The target is a thioesterase domain-containing protein from Pseudodonghicola, and the sequence shown may be one domain of it. Its site spans beta strands, where charged side chains mix with small hydrophobic ones, and neighbouring loops that include the N-terminal segment.

Target sequence: MRDQMWDQDMPNMDLGAFNRLVGVELDAWGPGLSRVVFDVEDKHMNGLGIAHGGSAMTGLDFAMGMAACYTPAGEPRRRCVTLSMNTQFLKALSPGRAVIEARQVGGGGKTVFLEAELRDAEADVCSRAQGVFRRIASEG

The binder is a 114-residue nanobody, numbered sequentially rather than by an antibody scheme.

Starting sequence: QVQLVESGGGLVQVGGSLRLSCVVSGSVFDFYIMGWYRQAPGKRREMVADILFTGRIYYAGSVKGRFTISRDNAKKTSYLQMNNVKPEDTGVYYCRLLLFGVYWGQGTQVTVSS

Co-folded model of the target and the binder:
Amino acid sequence: MRDQMWDQDMPNMDLGAFNRLVGVELDAWGPGLSRVVFDVEDKHMNGLGIAHGGSAMTGLDFAMGMAACYTPAGEPRRRCVTLSMNTQFLKALSPGRAVIEARQVGGGGKTVFLEAELRDAEADVCSRAQGVFRRIASEG
Amino acid sequence: QVQLVESGGGLVQVGGSLRLSCVVSGSVFDFYIMGWYRQAPGKRREMVADILFTGRIYYAGSVKGRFTISRDNAKKTSYLQMNNVKPEDTGVYYCRLLLFGVYWGQGTQVTVSS
């Protein structure tokens, strides 16, 4: 029996200064899968009073990157870089909790293809993204 | 396939308490986010509370301090403890599961009477 395909025991890790600035947090993480959350606040707003598209894109990029480079507990951190990302903005994102779920949809050892969706607190899809990521070889 | 069944709704006096339950069935891991939403007559459905996989919890401002969401993954059940209920808490309460998609329960009626 498999009790869990996902690793809930995530180490306290430095997500990087920009991810901290936006306030993204990892909620769940597994092979080719991730869930990221952040609270949409005044600092994320554009001139129209809705969340800046860049805020959403930061969360989407982070979620897809984490899914692409899942690292089991106790192993050396695996890393990846974004090669390309395409995003559709479908609904304005208002203040409140945002949830992003990303999954690998293709690729192999070095190049992987991911998709992600961002939902607001009402569970409506506000954005979708597709991305291509390159896994960086671990140290020799 | 995932199914959600709410229970525990009913009539409750102002200032009273009520506990709602949501049982998750089907082939699903406990990786999901569970939420409770409500819809009052003539109003849009609104979020009441969410509990994330890591245990982080969000509440609507109107219920913070009065309602408590919790989950028991072994029983595949989520609870909404409603304390000090007010007339504006009247509505149909839905549980919602988020796991690469959204799944809704059928709803359970809560009526707060004075």

All structures here are modelled, and every effect on binding is a prediction drawn from them, not a measurement.

## Round 1: Leu52

Computed for p.Leu52His in CDR2: much weaker binding than the starting design, which is the first baseline. Leu52 rests against target Asp27 and Val37, whereas the histidine variant has no reliable bound pose. A polar, rigid ring may be a poor partner for the valine, though there are no new contacts to confirm this. Leu52 stays.

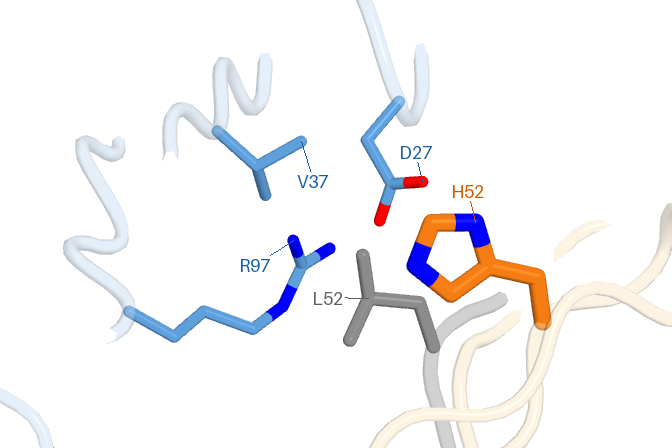
Binder p.Leu52His near target Asp27, Val37 and Arg97, with the old side chain gray, the new one orange and target residues blue. Only one of the repeated predictions is pictured each time, with dashes for its possible hydrogen bonds; the text follows the consensus of the predictions, so the two can differ.

## Round 2: Phe53

In the model, p.Phe53Arg in CDR2 seems to matter little for binding. Phe53 hydrogen-bonds through its backbone to target Asp27. Arginine bonds to that residue's backbone and adds a salt bridge to target Asp7, while binder Thr54 loses its backbone bond to Asp27. The gain and loss may cancel, and the baseline is unchanged.

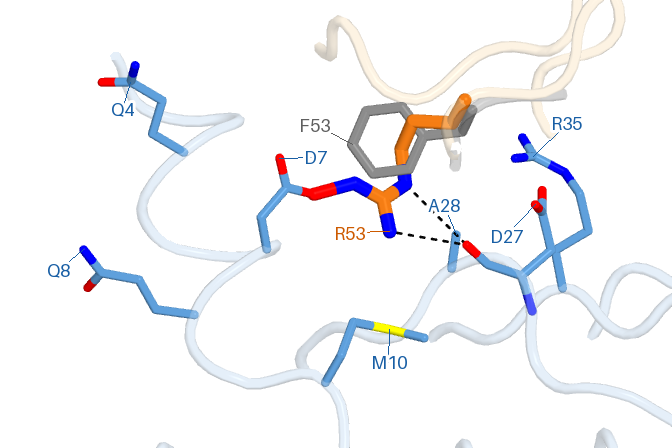
Binder p.Phe53Arg with target Asp7, Gln8, Asp27 and Ala28.

## Round 3: Phe31

The p.Phe31Ser variant's predicted affinity for the target increases. Both residues at this CDR1 position touch target Trp6 and make a backbone hydrogen bond to target Arg35. Elsewhere, binder Asp50 stops packing against target Arg97. These contacts do not explain the gain, although a smaller residue may fit more easily beside the target's N-terminal segment. Ser31 joins the baseline.

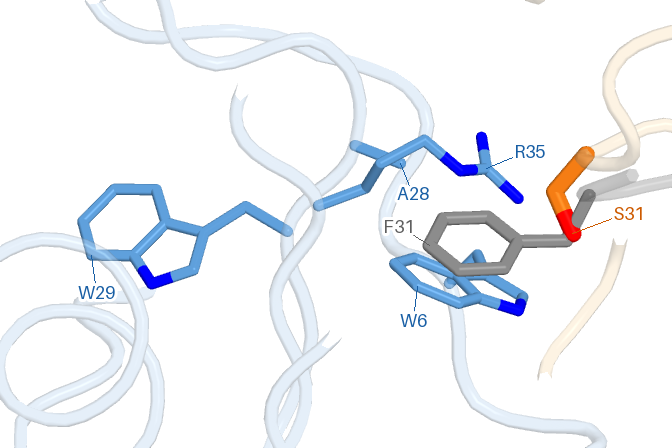
Binder p.Phe31Ser beside target Trp6 and Arg35.

## Round 4: Thr54

With p.Thr54Ala in CDR2, binding holds about steady, per the model. Alanine keeps threonine's packing and backbone hydrogen bond with target Asp27 but gives up the side-chain bond. The hydroxyl therefore appears to add little, perhaps because water can satisfy the aspartate equally well. The baseline keeps Thr54.

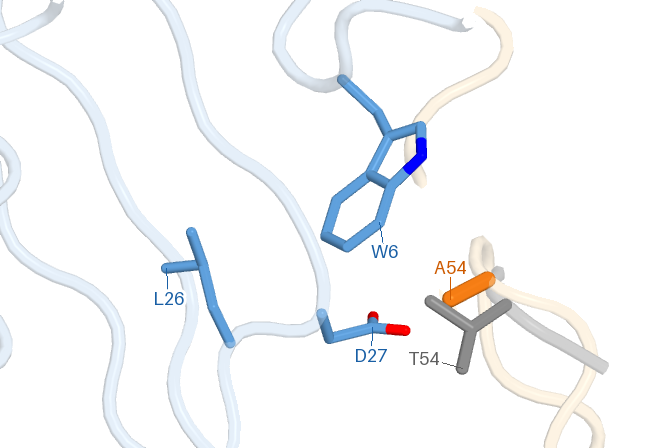
Binder p.Thr54Ala with target Trp6, Leu26 and Asp27.

## Round 5: Tyr58

For the p.Tyr58Asn variant, the interface is predicted to bind worse. In CDR2, Tyr58 hydrogen-bonds to target Asp39 and lies against both Asp39 and Arg97. The shorter asparagine only grazes Arg97, and a new contact between binder Val102 and target Ala123 does not compensate. The reach of the ring and its hydroxyl probably matters, and Tyr58 stays.

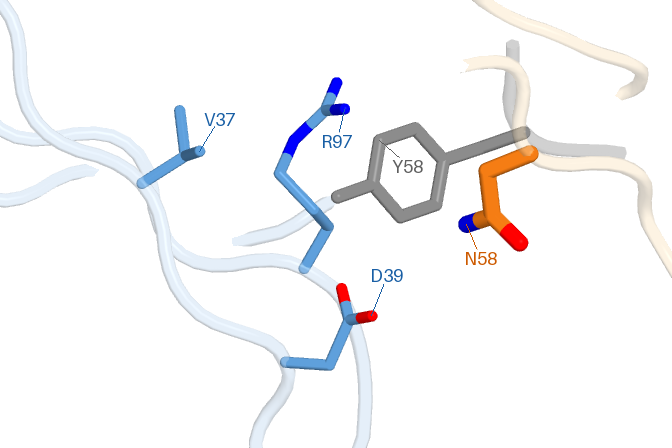
Binder p.Tyr58Asn near target Val37, Asp39 and Arg97.

## Round 6: Ile33

The CDR1 substitution p.Ile33Asn is expected to weaken affinity greatly. Ile33 sits against target Arg35 and Val99; with asparagine, the binder cannot be placed with confidence. The likely cause is a polar amide where the valine and the arginine's aliphatic stem favor a hydrophobic partner. Ile33 is retained.

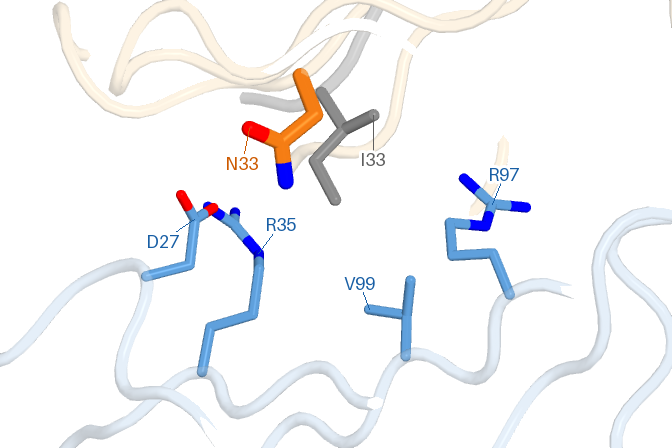
Binder p.Ile33Asn, laid onto the earlier design's pose, with target Asp27, Arg35, Arg97 and Val99.

## Round 7: Phe29

Computed for p.Phe29Ser in CDR1: tighter binding to the target. Phenylalanine contacts target Asp3 and Gln4, while serine contacts Met1 and Gln4. Binder Ser31, Thr54 and Leu99 gain packing against target Met5, Asp7 and Asp3, respectively. In exchange, Thr54 loses its backbone bond to target Asp27, and binder Tyr58 its packing against target Asp39.

Removing the ring plausibly lets the target's N-terminal segment settle along the binder's loops. Ser29 is carried forward with Ser31.

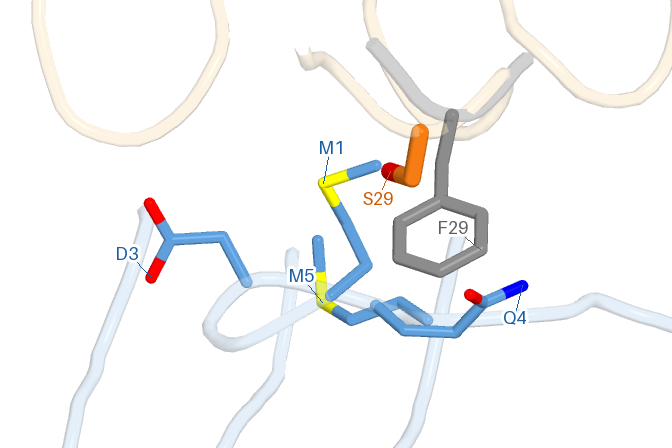
Binder p.Phe29Ser with target Met1, Asp3, Gln4 and Met5.

## Round 8: Leu98

In the model, p.Leu98Phe in CDR3 seems to hurt binding badly. Phenylalanine keeps leucine's contacts with target Val99 and Arg119, reaches target Ala123 and adds a backbone bond to target Arg35. Binder Ser29, Ser31 and Phe53, however, lose packing against target Met1, Met5 and Trp6, respectively, even as the latter two find other partners. The larger ring may shift how the whole binder sits. Leu98 stays.

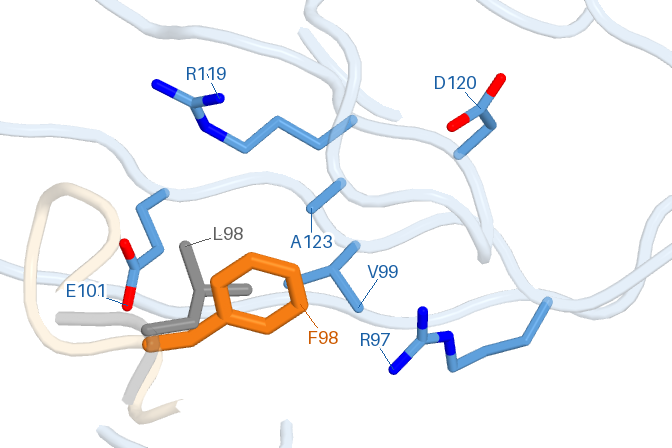
Binder p.Leu98Phe among target Val99, Glu101, Arg119 and Ala123.

## Round 9: Phe53

The p.Phe53Val variant's modelled affinity decreases. In the current baseline, Phe53 lies against target Trp6 and Asp7; valine instead packs and makes a backbone bond at target Asp27. Binder Ser29 loses target Met1, and binder Ser31 trades packing against target Met5 for Trp6. Although binder Thr54 and Tyr58 recover earlier contacts, valine seems too short to hold the N-terminal segment. Phe53 remains.

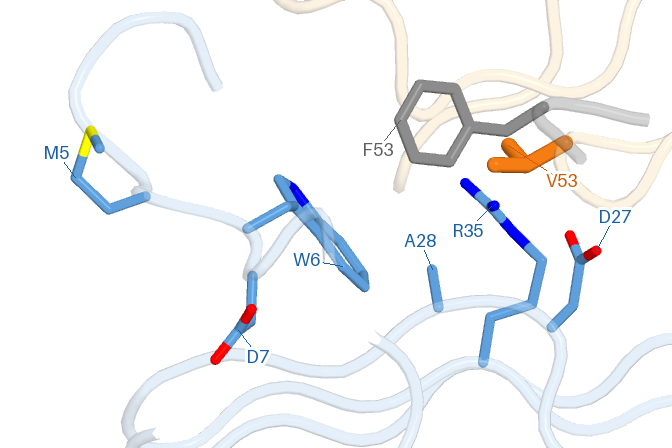
Binder p.Phe53Val with target Trp6, Asp7 and Asp27.

## Round 10: Ser31

With p.Ser31Lys, binding drops, per the model. Serine hydrogen-bonds to the backbone of target Asp3 and Met5. Lysine keeps the backbone bond to target Arg35 but moves to target Trp6 and the backbone of Asp7, and binder Phe53 loses both as packing partners. Taken with round 3, this suggests that the position suits a small residue that can bond to nearby backbone. Ser31 is kept.

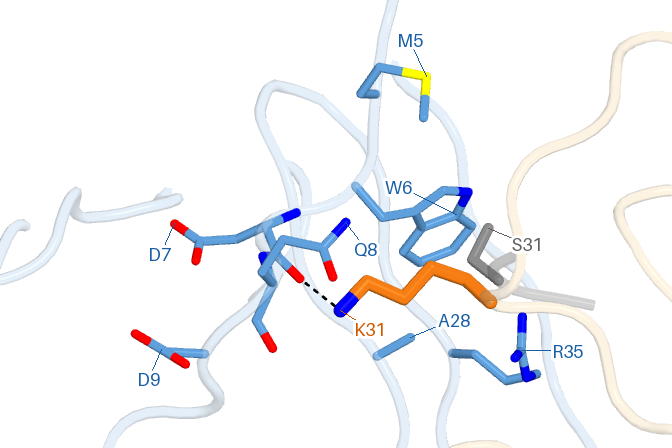
Binder p.Ser31Lys beside target Met5, Trp6, Asp7 and Arg35.

## Round 11: Tyr32 and Leu52

For the variant combining p.Tyr32Thr and p.Leu52Ile, the interface is predicted to bind worse. Binder position 32, in CDR1, only brushes target Arg35 with either residue. Ile52 touches target Asp27 and Val37, where this baseline's leucine touches just Asp27. CDR2 gains backbone bonds to Asp27, but binder Ser29, Phe53 and Thr54 lose target Met1, Trp6 and Asp7, respectively. Those losses may account for the result, though neither substitution can be blamed alone. Neither is kept.

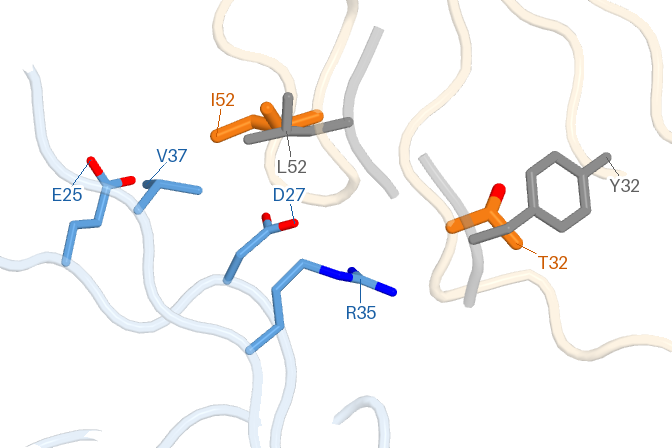
Binder p.Leu52Ile and p.Tyr32Thr with target Glu25, Asp27, Arg35 and Val37.

## Round 12: Phe53

The substitution p.Phe53Ile sharply weakens computed affinity. Isoleucine contacts target Gln8 and Asp27 in place of Trp6 and Asp7. Binder Ser31, Leu99 and Phe100 pick up Trp6, while CDR1 loses packing against target Met1 and Met5. As with valine, a beta-branched side chain appears to rearrange the N-terminal segment, but the contacts do not show why isoleucine costs more. Phe53 stays.

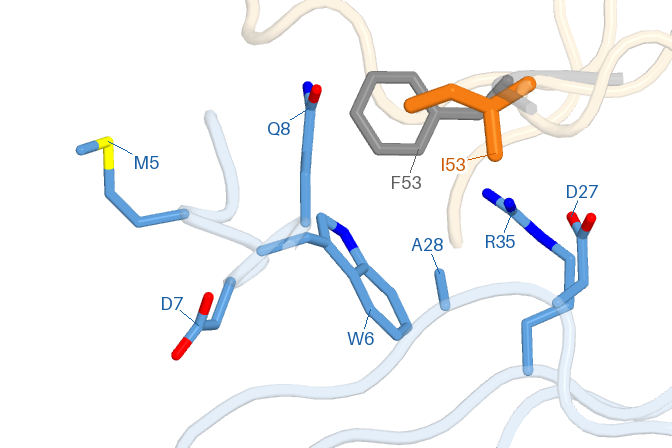
Binder p.Phe53Ile near target Trp6, Asp7, Gln8 and Asp27.

## Round 13: Val28 and Val102

Computed for p.Val28Ile with p.Val102Asn: tighter binding to the target. In CDR1, either residue at position 28 makes only glancing contact with target Met1. In CDR3, Val102 packs against target Arg119, whereas asparagine hydrogen-bonds to the backbone of target Ala123.

The binder's framework also engages further: Tyr37 meets Ala123, and Arg44 forms a salt bridge with target Glu122. Binder Phe53 gains target Ala28, while binder Thr54 loses target Asp7. The amide may help seat the framework against the loop around Ala123, but its effect is not isolated from that of Ile28. Both substitutions enter the baseline.

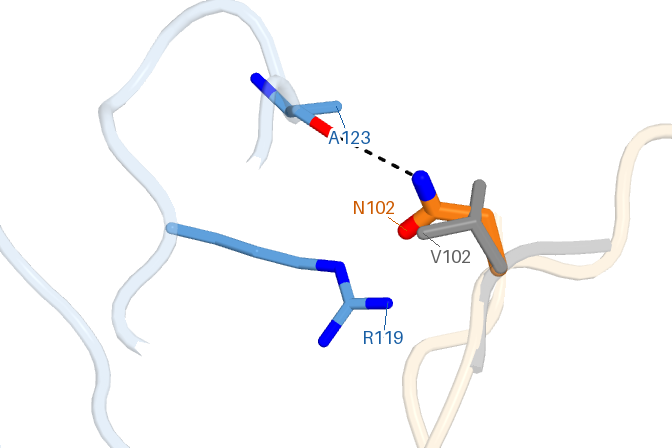
Binder p.Val102Asn with target Arg119 and Ala123.

## Round 14: Arg56

In the model, p.Arg56Lys in CDR2 seems to make little difference to binding. Arginine forms salt bridges with target Glu25 and Asp39, and lysine keeps only the bridge to Glu25. A positive charge near this acidic patch may be enough. The baseline retains Arg56.

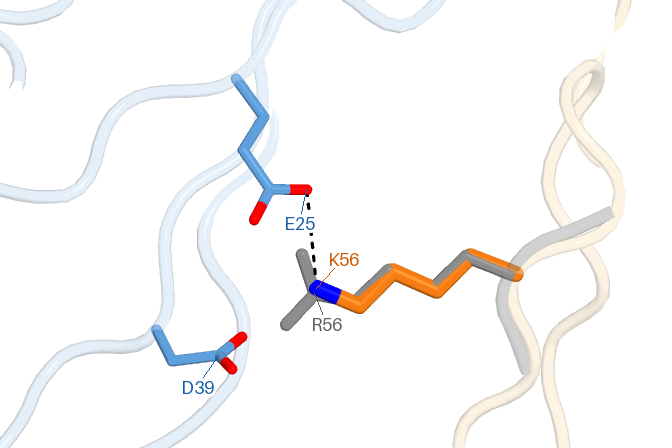
Binder p.Arg56Lys beside target Glu25 and Asp39.

## Round 15: Tyr58 and Leu98

The predicted affinity of the variant carrying p.Tyr58Asp and p.Leu98Tyr decreases steeply. In the baseline, Tyr58 engages target Asp39 and Arg97, and Leu98 fits against target Val99, Glu101 and Arg119. The variant yields no dependable pose. Aspartate could repel Asp39, and tyrosine may be too bulky, as phenylalanine appears to be in round 8. The two effects cannot be separated, and both substitutions are dropped.

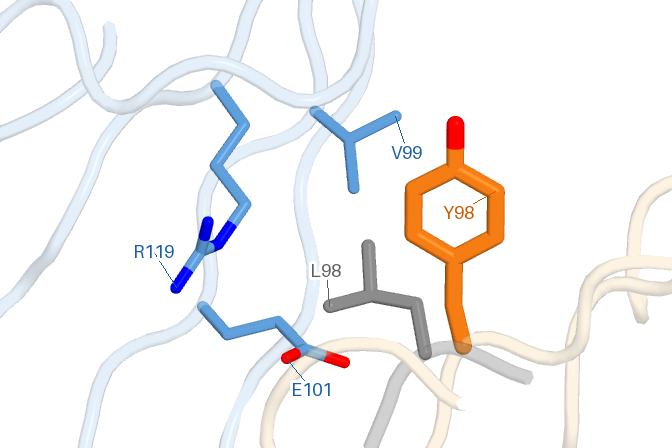
Binder p.Leu98Tyr with target Val99, Glu101 and Arg119.

## Round 16: Ile33 and Leu52

With p.Ile33Met and p.Leu52Phe together, binding drops far below the baseline, per the model. Methionine keeps isoleucine's contact with target Val99 but loses target Arg35. Phe52 retains leucine's partners, target Asp27 and Val37, and extends to target Arg97 and Val99. Binder Ser29 lets go of target Met1, Asp3 and Gln4, and binder Arg96 comes near the like-charged target Arg119. Extra bulk over the strands may displace the binder, though either substitution could be responsible. Neither is carried forward.

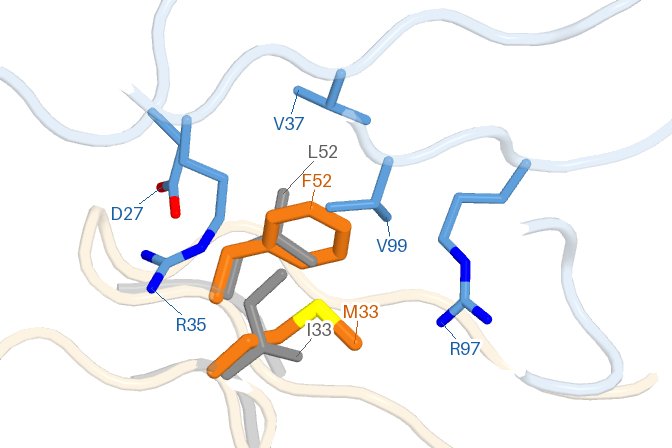
Binder p.Leu52Phe and p.Ile33Met with target Asp27, Arg35, Val37, Arg97 and Val99.

## The resulting design

The best design overall is the baseline from round 13, carrying p.Val28Ile, p.Phe29Ser, p.Phe31Ser and p.Val102Asn. It is predicted to bind far better than the starting nanobody, and its interface is modelled with confidence.

Final sequence: QVQLVESGGGLVQVGGSLRLSCVVSGSISDSYIMGWYRQAPGKRREMVADILFTGRIYYAGSVKGRFTISRDNAKKTSYLQMNNVKPEDTGVYYCRLLLFGNYWGQGTQVTVSS

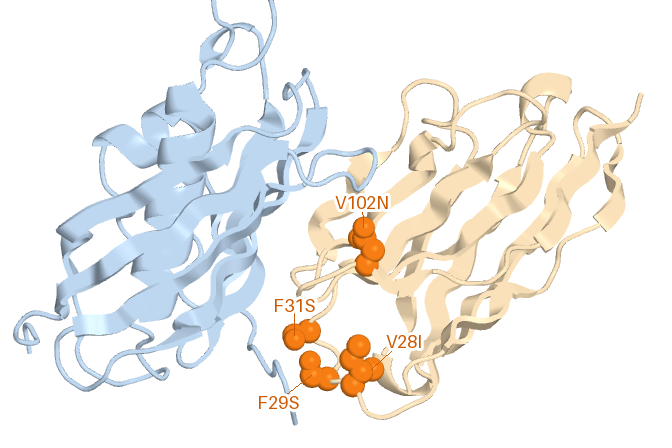
The whole final complex, with the target pale blue, the binder pale orange and side chains that differ from the start as orange spheres.

## What the predictions favor

Along the target's N-terminal segment, the predictions favor small polar residues at binder positions 29 and 31, where serines bond to the target's backbone. Binder position 53 appears to need reach: phenylalanine serves, arginine is comparable in the starting design, and valine and isoleucine are best avoided.

Over target Val37 and Val99, the models prefer medium aliphatic side chains at binder Ile33, Leu52 and Leu98. Polar replacements at 33 or 52 and phenylalanine at 98 carry large predicted costs. Binder Phe100 also packs broadly against the target, but is untested.

At the charged edges, the predictions favor binder Tyr58 against target Asp39 and Arg97, accept arginine or lysine at binder position 56, and make little use of the hydroxyl of binder Thr54. Binder Asn102, Tyr37 and Arg44 hold the target loop around Ala123, although the support for Asn102 comes only in combination with Ile28.

Added contacts alone are a poor guide. Several variants gain them while losing the contact between binder Ser29 and target Met1, and each is predicted to bind worse. The models favor keeping the aliphatic core at its present size and leaving room for the target's N-terminal segment to lie along CDR1.